Designing a minibinder for a GCN5-related N-acetyltransferase

The target is a GCN5-related N-acetyltransferase from Clostridia.

Target sequence: MIIRKANIDDIERINGIYNQAVLNTTATIDTEPRPLEYHKKWFEAHNDRYAVFVAIEDDIVVGWASLSIWSEKCGYRAVAEDSIYVDESYKGRGIGDKLIKKIIEHAKENEFHTIIARISEGNDVSIHLHEKYGFKIVGTLKELGYKFNRYLDIHILQLIL

Starting binder sequence: QPRGYTDRQARFLRALLRAAARSPEPANAGRLAIAYTREFLGDAFDEFRAENRELIEELEALQ

The predicted pose of the binder on its target:
Amino acid sequence: MIIRKANIDDIERINGIYNQAVLNTTATIDTEPRPLEYHKKWFEAHNDRYAVFVAIEDDIVVGWASLSIWSEKCGYRAVAEDSIYVDESYKGRGIGDKLIKKIIEHAKENEFHTIIARISEGNDVSIHLHEKYGFKIVGTLKELGYKFNRYLDIHILQLIL
Amino acid sequence: QPRGYTDRQARFLRALLRAAARSPEPANAGRLAIAYTREFLGDAFDEFRAENRELIEELEALQ
């Protein structure tokens, strides 16, 4: 398995993996699948510092992770938010572990000080994964999200590099 | 290449449709996945539907 920076040819698989989570999980609060054009524009907002990585197995993108801008205010330039998604058929193979390791390594190399994650209640796998690599829950926003006809708490996790 | 979509694209779309069937709200998720597939494939949707009739009809039956 290989972890590399994403390119535009990966966007179909990134979109597909994300939309799996939209349709049947609370890993994202999005409630409708995003069209391919959404992820093309989303990818254009990333760069070498706010990077996107893909995990490749058997020449197939099976997972992805990103570092995204936290806020346009200059005082937040050393902060990024991470996102990690794994194809449902490839879960339980350590793909998330390899992706989060890569995100942390990249963040250190690119002068980030803090990584923030927002993780919905019920996503215990993601919470465990982030805590395993040193993130701590720093707060919980109660009933912030709404999906599957119910309100969901959103945990804020933080890693200080 | 007689189809308007590749085998890779077909596998991707079938995976999305199957994920919708496993949703906590499968009727709504199925409707959304079919709409996404139609927009993704455009003119090629009818060919995809014909090749995947059972899967699509199963989701439509949940409506």

All structures and binding outcomes here are computed predictions, and none has been measured in an experiment.

1. Problem: What happens when the starting binder takes L32→E and A33→G, both in helix 2? Solution: The pair is predicted to be strongly deleterious. Binder L32 originally rests against target E32 and P33, while binder A33 grazes target L23. The mutant cannot be placed reliably on the target. The new glutamate may be repelled by target E32, and glycine may loosen the helix, but their effects cannot be separated. The starting design remains the current lead.

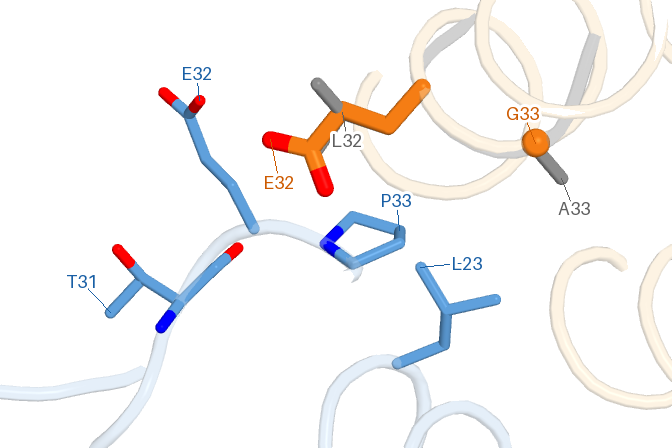
Binder L32→E and A33→G are laid onto the earlier pose, with old side chains in gray, new ones in orange, and target L23, T31, E32 and P33 in blue. Throughout, dashed lines are the polar contacts of just the one model drawn; the text goes by what most predictions agree on, which may be fewer bonds.

2. Problem: How does the binder fare with A19→N in helix 1 and E25→N in the following loop? Solution: By the model, it is much less likely to bind, and both changes are dropped. Binder A19 sits against target Q20 and makes a backbone hydrogen bond to target N24, while binder E25 leans on target F148. The mutant has no dependable pose. Asparagine may be too large for the alanine's place, or too short to replace the glutamate.

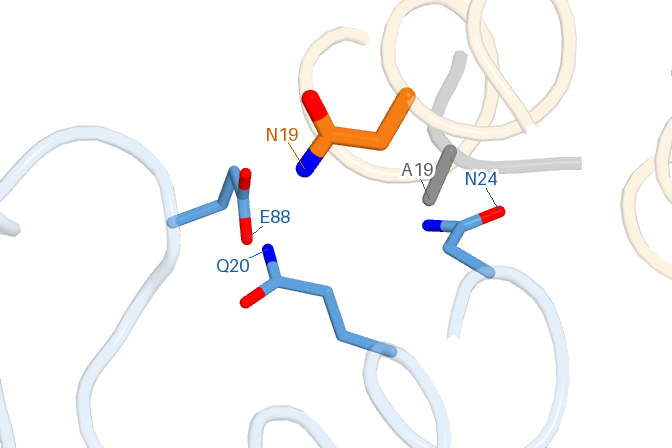
Binder A19→N is shown with target Q20, N24 and E88.

3. Problem: What follows from A20→W in helix 1 together with Y36→M in helix 2? Solution: This mutant is predicted to be strongly deleterious and is set aside. In the current lead, binder A20 brushes target L23, and binder Y36 hydrogen-bonds to target N15 while lying against target P33. After the changes, the binding position is uncertain. Methionine lacks tyrosine's ring and hydroxyl, and tryptophan may crowd the interface, so either could be responsible.

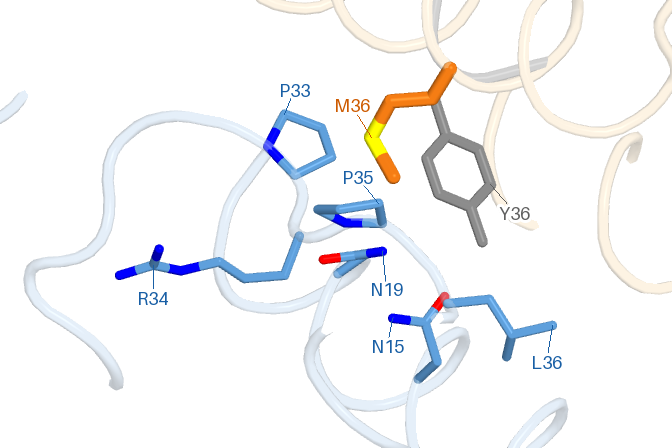
Binder Y36→M is laid onto the earlier pose near target N15, P33 and R34.

4. Problem: What is the effect of F12→P in helix 1 combined with Y36→F? Solution: The combination is predicted to be deleterious, so the current lead stands. Binder F12 covers target G16 before the change, and no trustworthy arrangement emerges afterward. Proline removes that ring and tends to disrupt helices. Phenylalanine at binder position 36 keeps a ring but lacks the hydroxyl for bonding to target N15. Both are plausible costs.

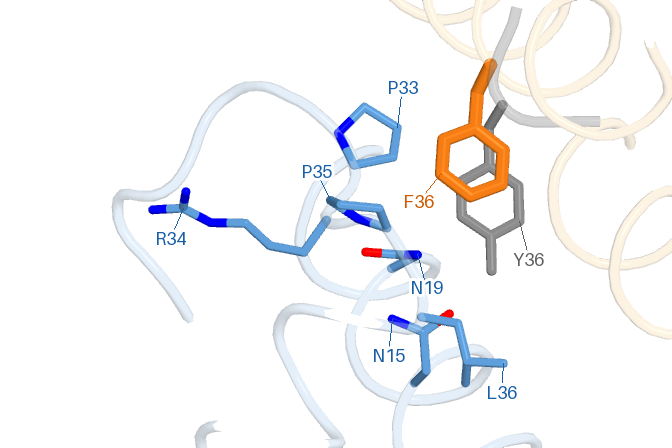
Binder Y36→F appears beside target N15, P33 and R34.

5. Problem: How do L17→F in helix 1 and E39→R in helix 2 affect the design? Solution: Together they are predicted to be beneficial, and the mutant becomes the current lead. Binder E39 has no lasting contact with the target, whereas R39 reaches target P35, a ring that suits the long aliphatic stretch of arginine. Binder L32 also picks up target L23. Neither residue at binder position 17 touches the target consistently, although that does not rule out a contribution.

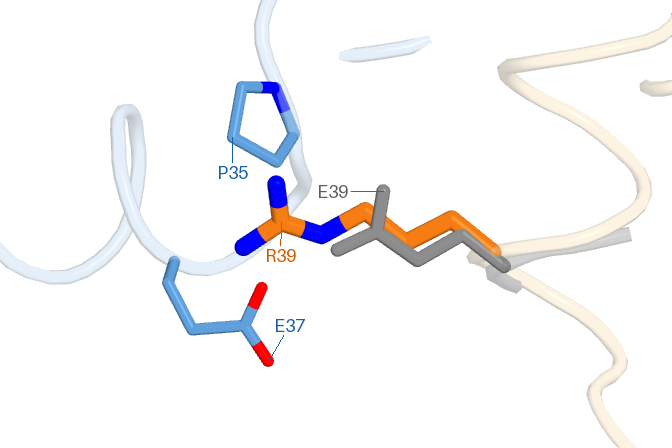
Binder E39→R is shown with target P35 and E37.

6. Problem: What if R39→E restores the original glutamate while binder F17 stays? Solution: The reversal is predicted to be neutral. The contact with target P35 disappears at no evident cost. This suggests that L17→F accounts for much of the preceding gain, perhaps through packing within the binder, though the interface contacts do not explain it. The current lead keeps both F17 and R39.

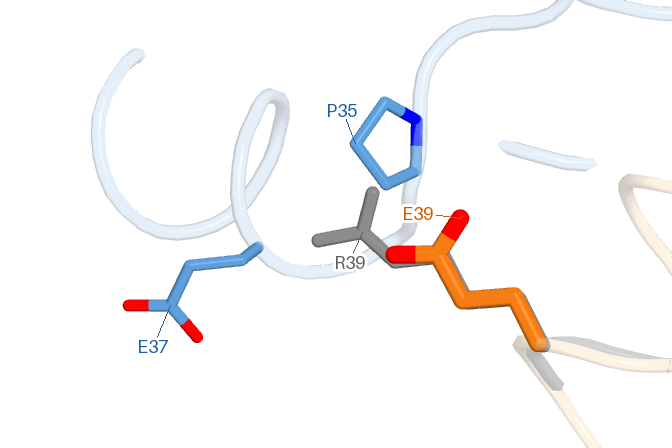
Binder R39→E is shown with target P35 and E37.

7. Problem: What does F40→E in helix 2 do on its own? Solution: It leaves the design less likely to bind, by the model, and is not kept. Binder F40 lies against target E12, but the glutamate only skims target L36. The hydrogen bond from binder Q9 to target E12 is also lost. A likely reason is that a negative charge replaces a broad nonpolar surface beside an acidic target residue.

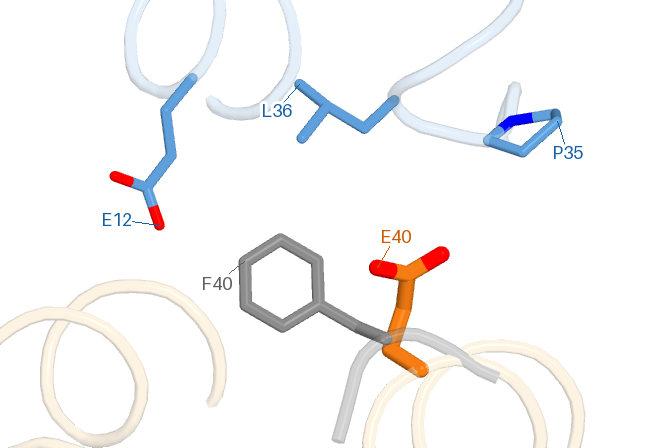
Binder F40→E appears among target E12, P35 and L36.

8. Problem: How does the design respond to R22→H at the end of helix 1? Solution: By the model, it is about as likely to bind as before, and R22 stays. In the current lead, this arginine makes only glancing contact with target N24 and E88, and histidine retains just the touch on N24. Binder A19 loses its backbone hydrogen bond to target N24, and binder S23 stops packing against that residue. This part of the interface seems to tolerate some rearrangement.

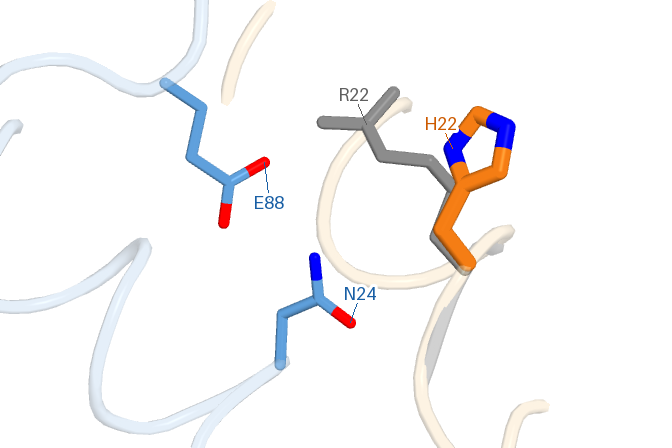
Binder R22→H is drawn with target N24 and E88.

9. Problem: What comes of pairing S23→A in the loop with Y36→M? Solution: The mutant is far less likely to bind, by the model, and is discarded. Binder S23 hydrogen-bonds to the backbone of target L23 and touches target N24. Binder Y36 bonds to target N15 and lies along target P33 and R34. Each change removes a hydroxyl, which may explain why no reliable complex is found, but neither is tested alone.

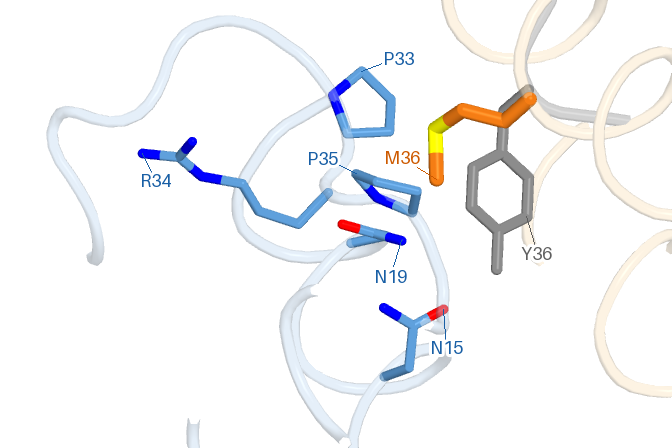
Binder Y36→M is laid onto the earlier pose beside target N15, P33 and R34.

10. Problem: What is the result of F12→M in helix 1? Solution: The change is predicted to be beneficial and enters the current lead. Binder M12 keeps the contact with target G16 and adds target E12, while binder L16 gains target Q20. Because glycine has no side chain, target G16 leaves a shallow patch on its helix. Flexible methionine may fit there better than a rigid ring, without the backbone strain expected from proline.

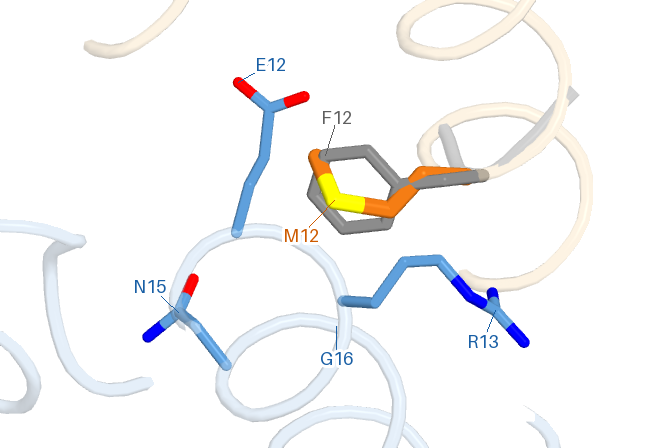
Binder F12→M is shown against target E12, R13, N15 and G16.

11. Problem: What does L32→M do in helix 2? Solution: It is predicted to be neutral, and the current lead retains L32. The leucine already meets target L23, E32 and P33. Methionine preserves these contacts and extends to target T31. The site appears to accept either nonpolar side chain, and the added contact brings no clear predicted advantage.

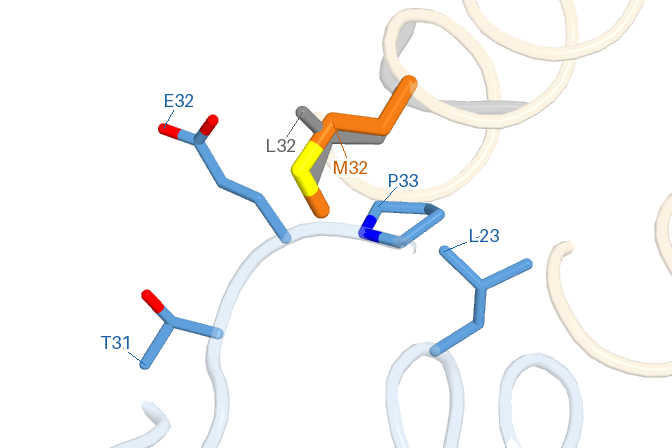
Binder L32→M appears with target L23, T31, E32 and P33.

12. Problem: How does a mutant with L16→N in helix 1 and E25→T in the loop compare? Solution: These changes are predicted to be strongly deleterious and are not carried forward. Binder L16 nestles against target N19, Q20 and L23, and binder E25 meets target F148. The model cannot settle on a placement for the mutant. Polar asparagine may spoil the central packing, while threonine may fall short of target F148. The share of each is unknown.

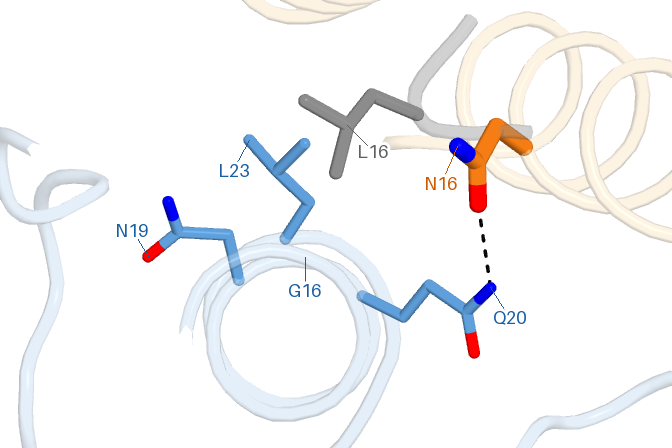
Binder L16→N is drawn with target G16, N19, Q20 and L23.

13. Problem: What happens with R11→L in helix 1 and P24→V in the loop? Solution: The pair is predicted to be neutral, leaving the current lead unchanged. Binder position 11 has no persistent target contact with either side chain. Binder P24 touches target N24 and F148, and valine keeps only F148. A compact nonpolar residue against that aromatic ring may be enough here.

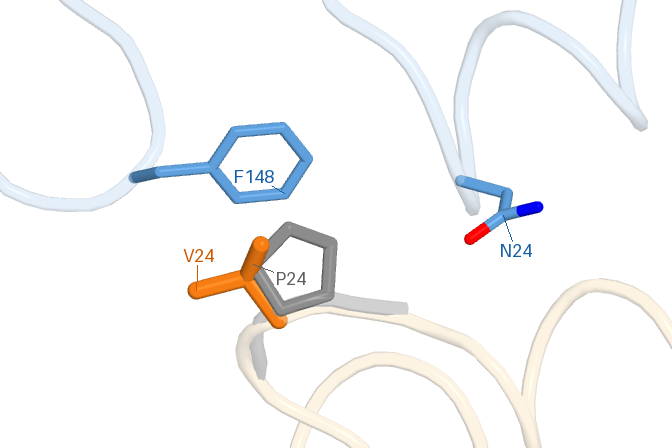
Binder P24→V is shown beside target N24 and F148.

14. Problem: What is the effect of A29→I in helix 2? Solution: By the model, this single change makes binding much less likely, so A29 stays. The alanine's methyl group sits against target L23, and with isoleucine there is no convincing bound arrangement. The space is probably too tight for a larger, branched side chain, which could push the two proteins apart.

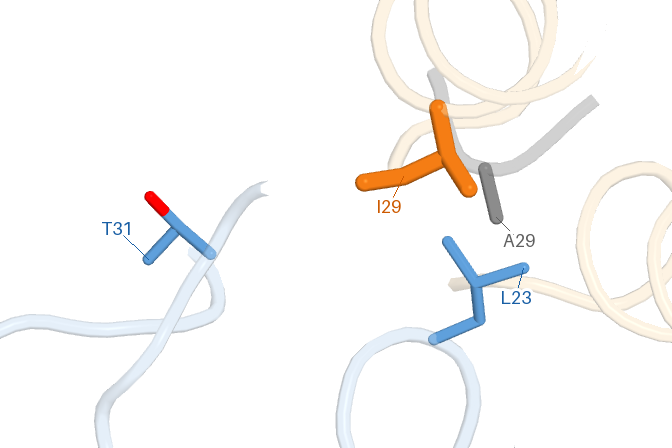
Binder A29→I appears with target L23 and T31.

15. Problem: What about A29→L together with F40→L, both in helix 2? Solution: The outcome is again predicted to be strongly deleterious, and neither change is kept. In the current lead, binder A29 contacts target L23 and binder F40 contacts target E12, whereas the mutant's position is unresolved. Crowding at binder position 29 would fit both leucine and isoleucine, although losing the ring at position 40 may also matter.

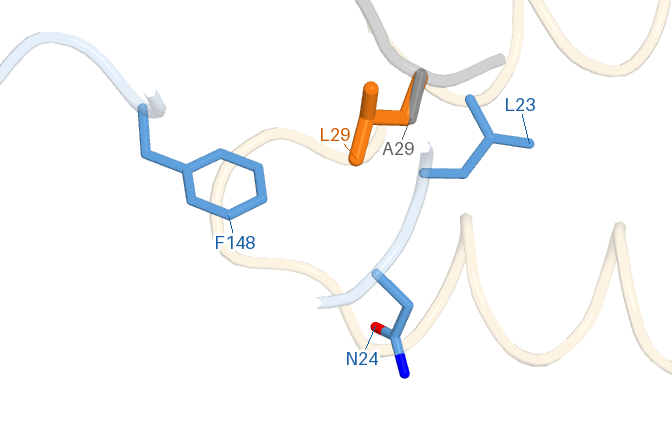
Binder A29→L is shown with target L23, N24 and F148.

16. Problem: How does R22→N at the end of helix 1 fare? Solution: The mutant is about as likely to bind as the current lead, by the model, and is not adopted. In this lead, binder R22 forms a salt bridge with target E88. Asparagine gives that up and only brushes target N24, and binder L16 loses target Q20. Together with the histidine result, this suggests that the charge pair adds little, as is common for salt bridges exposed to water.

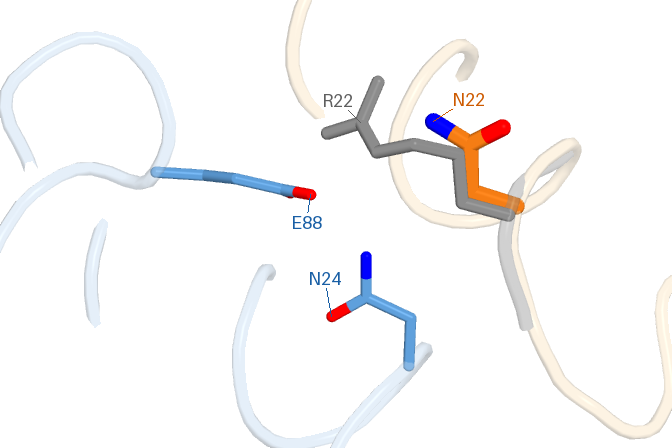
Binder R22→N is drawn with target N24 and E88.

17. Problem: What follows from R8→S and A15→S, both in helix 1? Solution: The mutant is more likely to bind, by the model, and becomes the current lead. Binder A15 hardly reaches target Q20, but serine adds a small hydroxyl that hydrogen-bonds to it. Binder Y36 gains packing against target R34, while binder M12 loses target E12. Binder position 8 has no stable target contact before or after. The new hydrogen bond is a plausible cause, but no mutant separates the two changes.

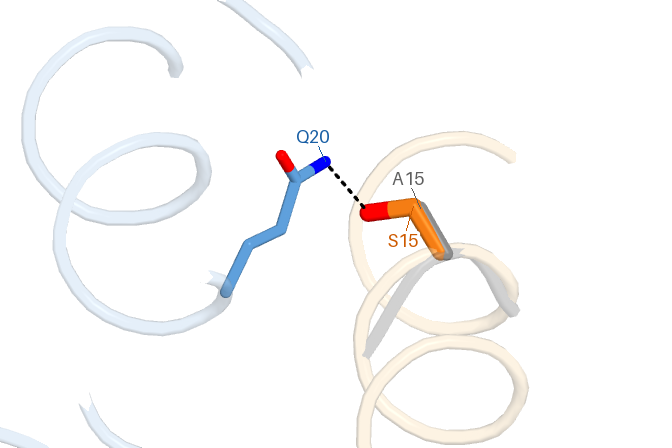
Binder A15→S is shown with target Q20.

18. Problem: What do A33→F and Y36→K do in helix 2? Solution: They are predicted to be strongly deleterious, and the current lead holds. Binder A33 lightly touches target L23, while binder Y36 bonds to target N15 and rests on target P33 and R34. No credible pose is found for the mutant. Phenylalanine may overfill the alanine's space, and charged, flexible lysine is probably a poor substitute for the tyrosine ring.

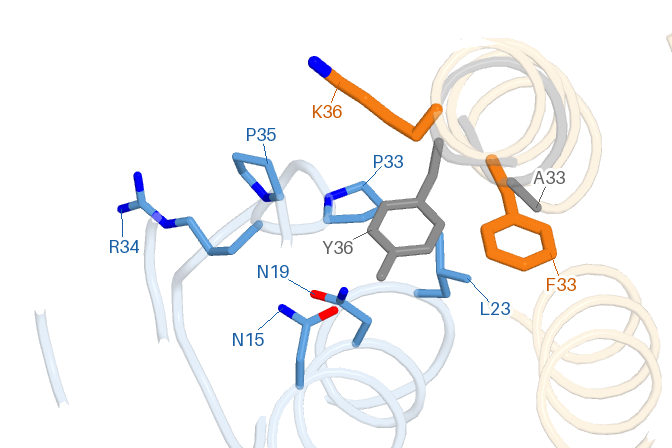
Binder Y36→K and A33→F are laid onto the earlier pose near target N15, L23, P33 and R34.

The best design overall is mutant 17, which carries R8→S, F12→M, A15→S, L17→F and E39→R. By the model, it is far more likely to bind than the starting design, and its interface is predicted with confidence.

Final binder sequence: QPRGYTDSQARMLRSLFRAAARSPEPANAGRLAIAYTRRFLGDAFDEFRAENRELIEELEALQ

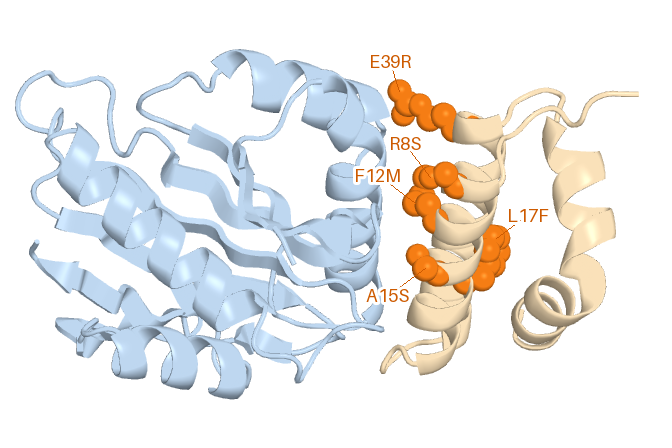
The whole final complex shows the target in pale blue and the binder in pale orange, with side chains that differ from the start as orange spheres.

What does this target want from a binder? Along helix 1, the predictions favor nonpolar packing bordered by hydrogen bonds. Binder M12 covers target G16 and is preferred to phenylalanine, while binder L16 fits against target N19, Q20 and L23. Binder Q9 bonds to target E12, binder S15 to target Q20, and the backbone of binder A19 to target N24. Phenylalanine also appears favored at binder position 17, despite making no steady target contact.

In the loop, the favored design keeps S23 bonded to the backbone of target L23, with binder P24 and E25 against target F148. In helix 2, the predictions favor a small alanine at position 29, leucine or methionine at 32, and phenylalanine at 40. Binder Y36 supplies a hydrogen bond to target N15 and a ring against target P33 and R34. Every mutant lacking it is predicted to bind less well, though each also carries another change. Binder positions 11, 22, 24 and 39 tolerate the alternatives tried.

The predictions argue most directly against bulk at binder position 29 and a negative charge at position 40. With less certainty, since these changes come in pairs, they also disfavor proline at 12, asparagine at 16 or 19, large aromatic residues at 20 or 33, alanine at 23, shorter polar residues at 25, glutamate at 32 and glycine at 33.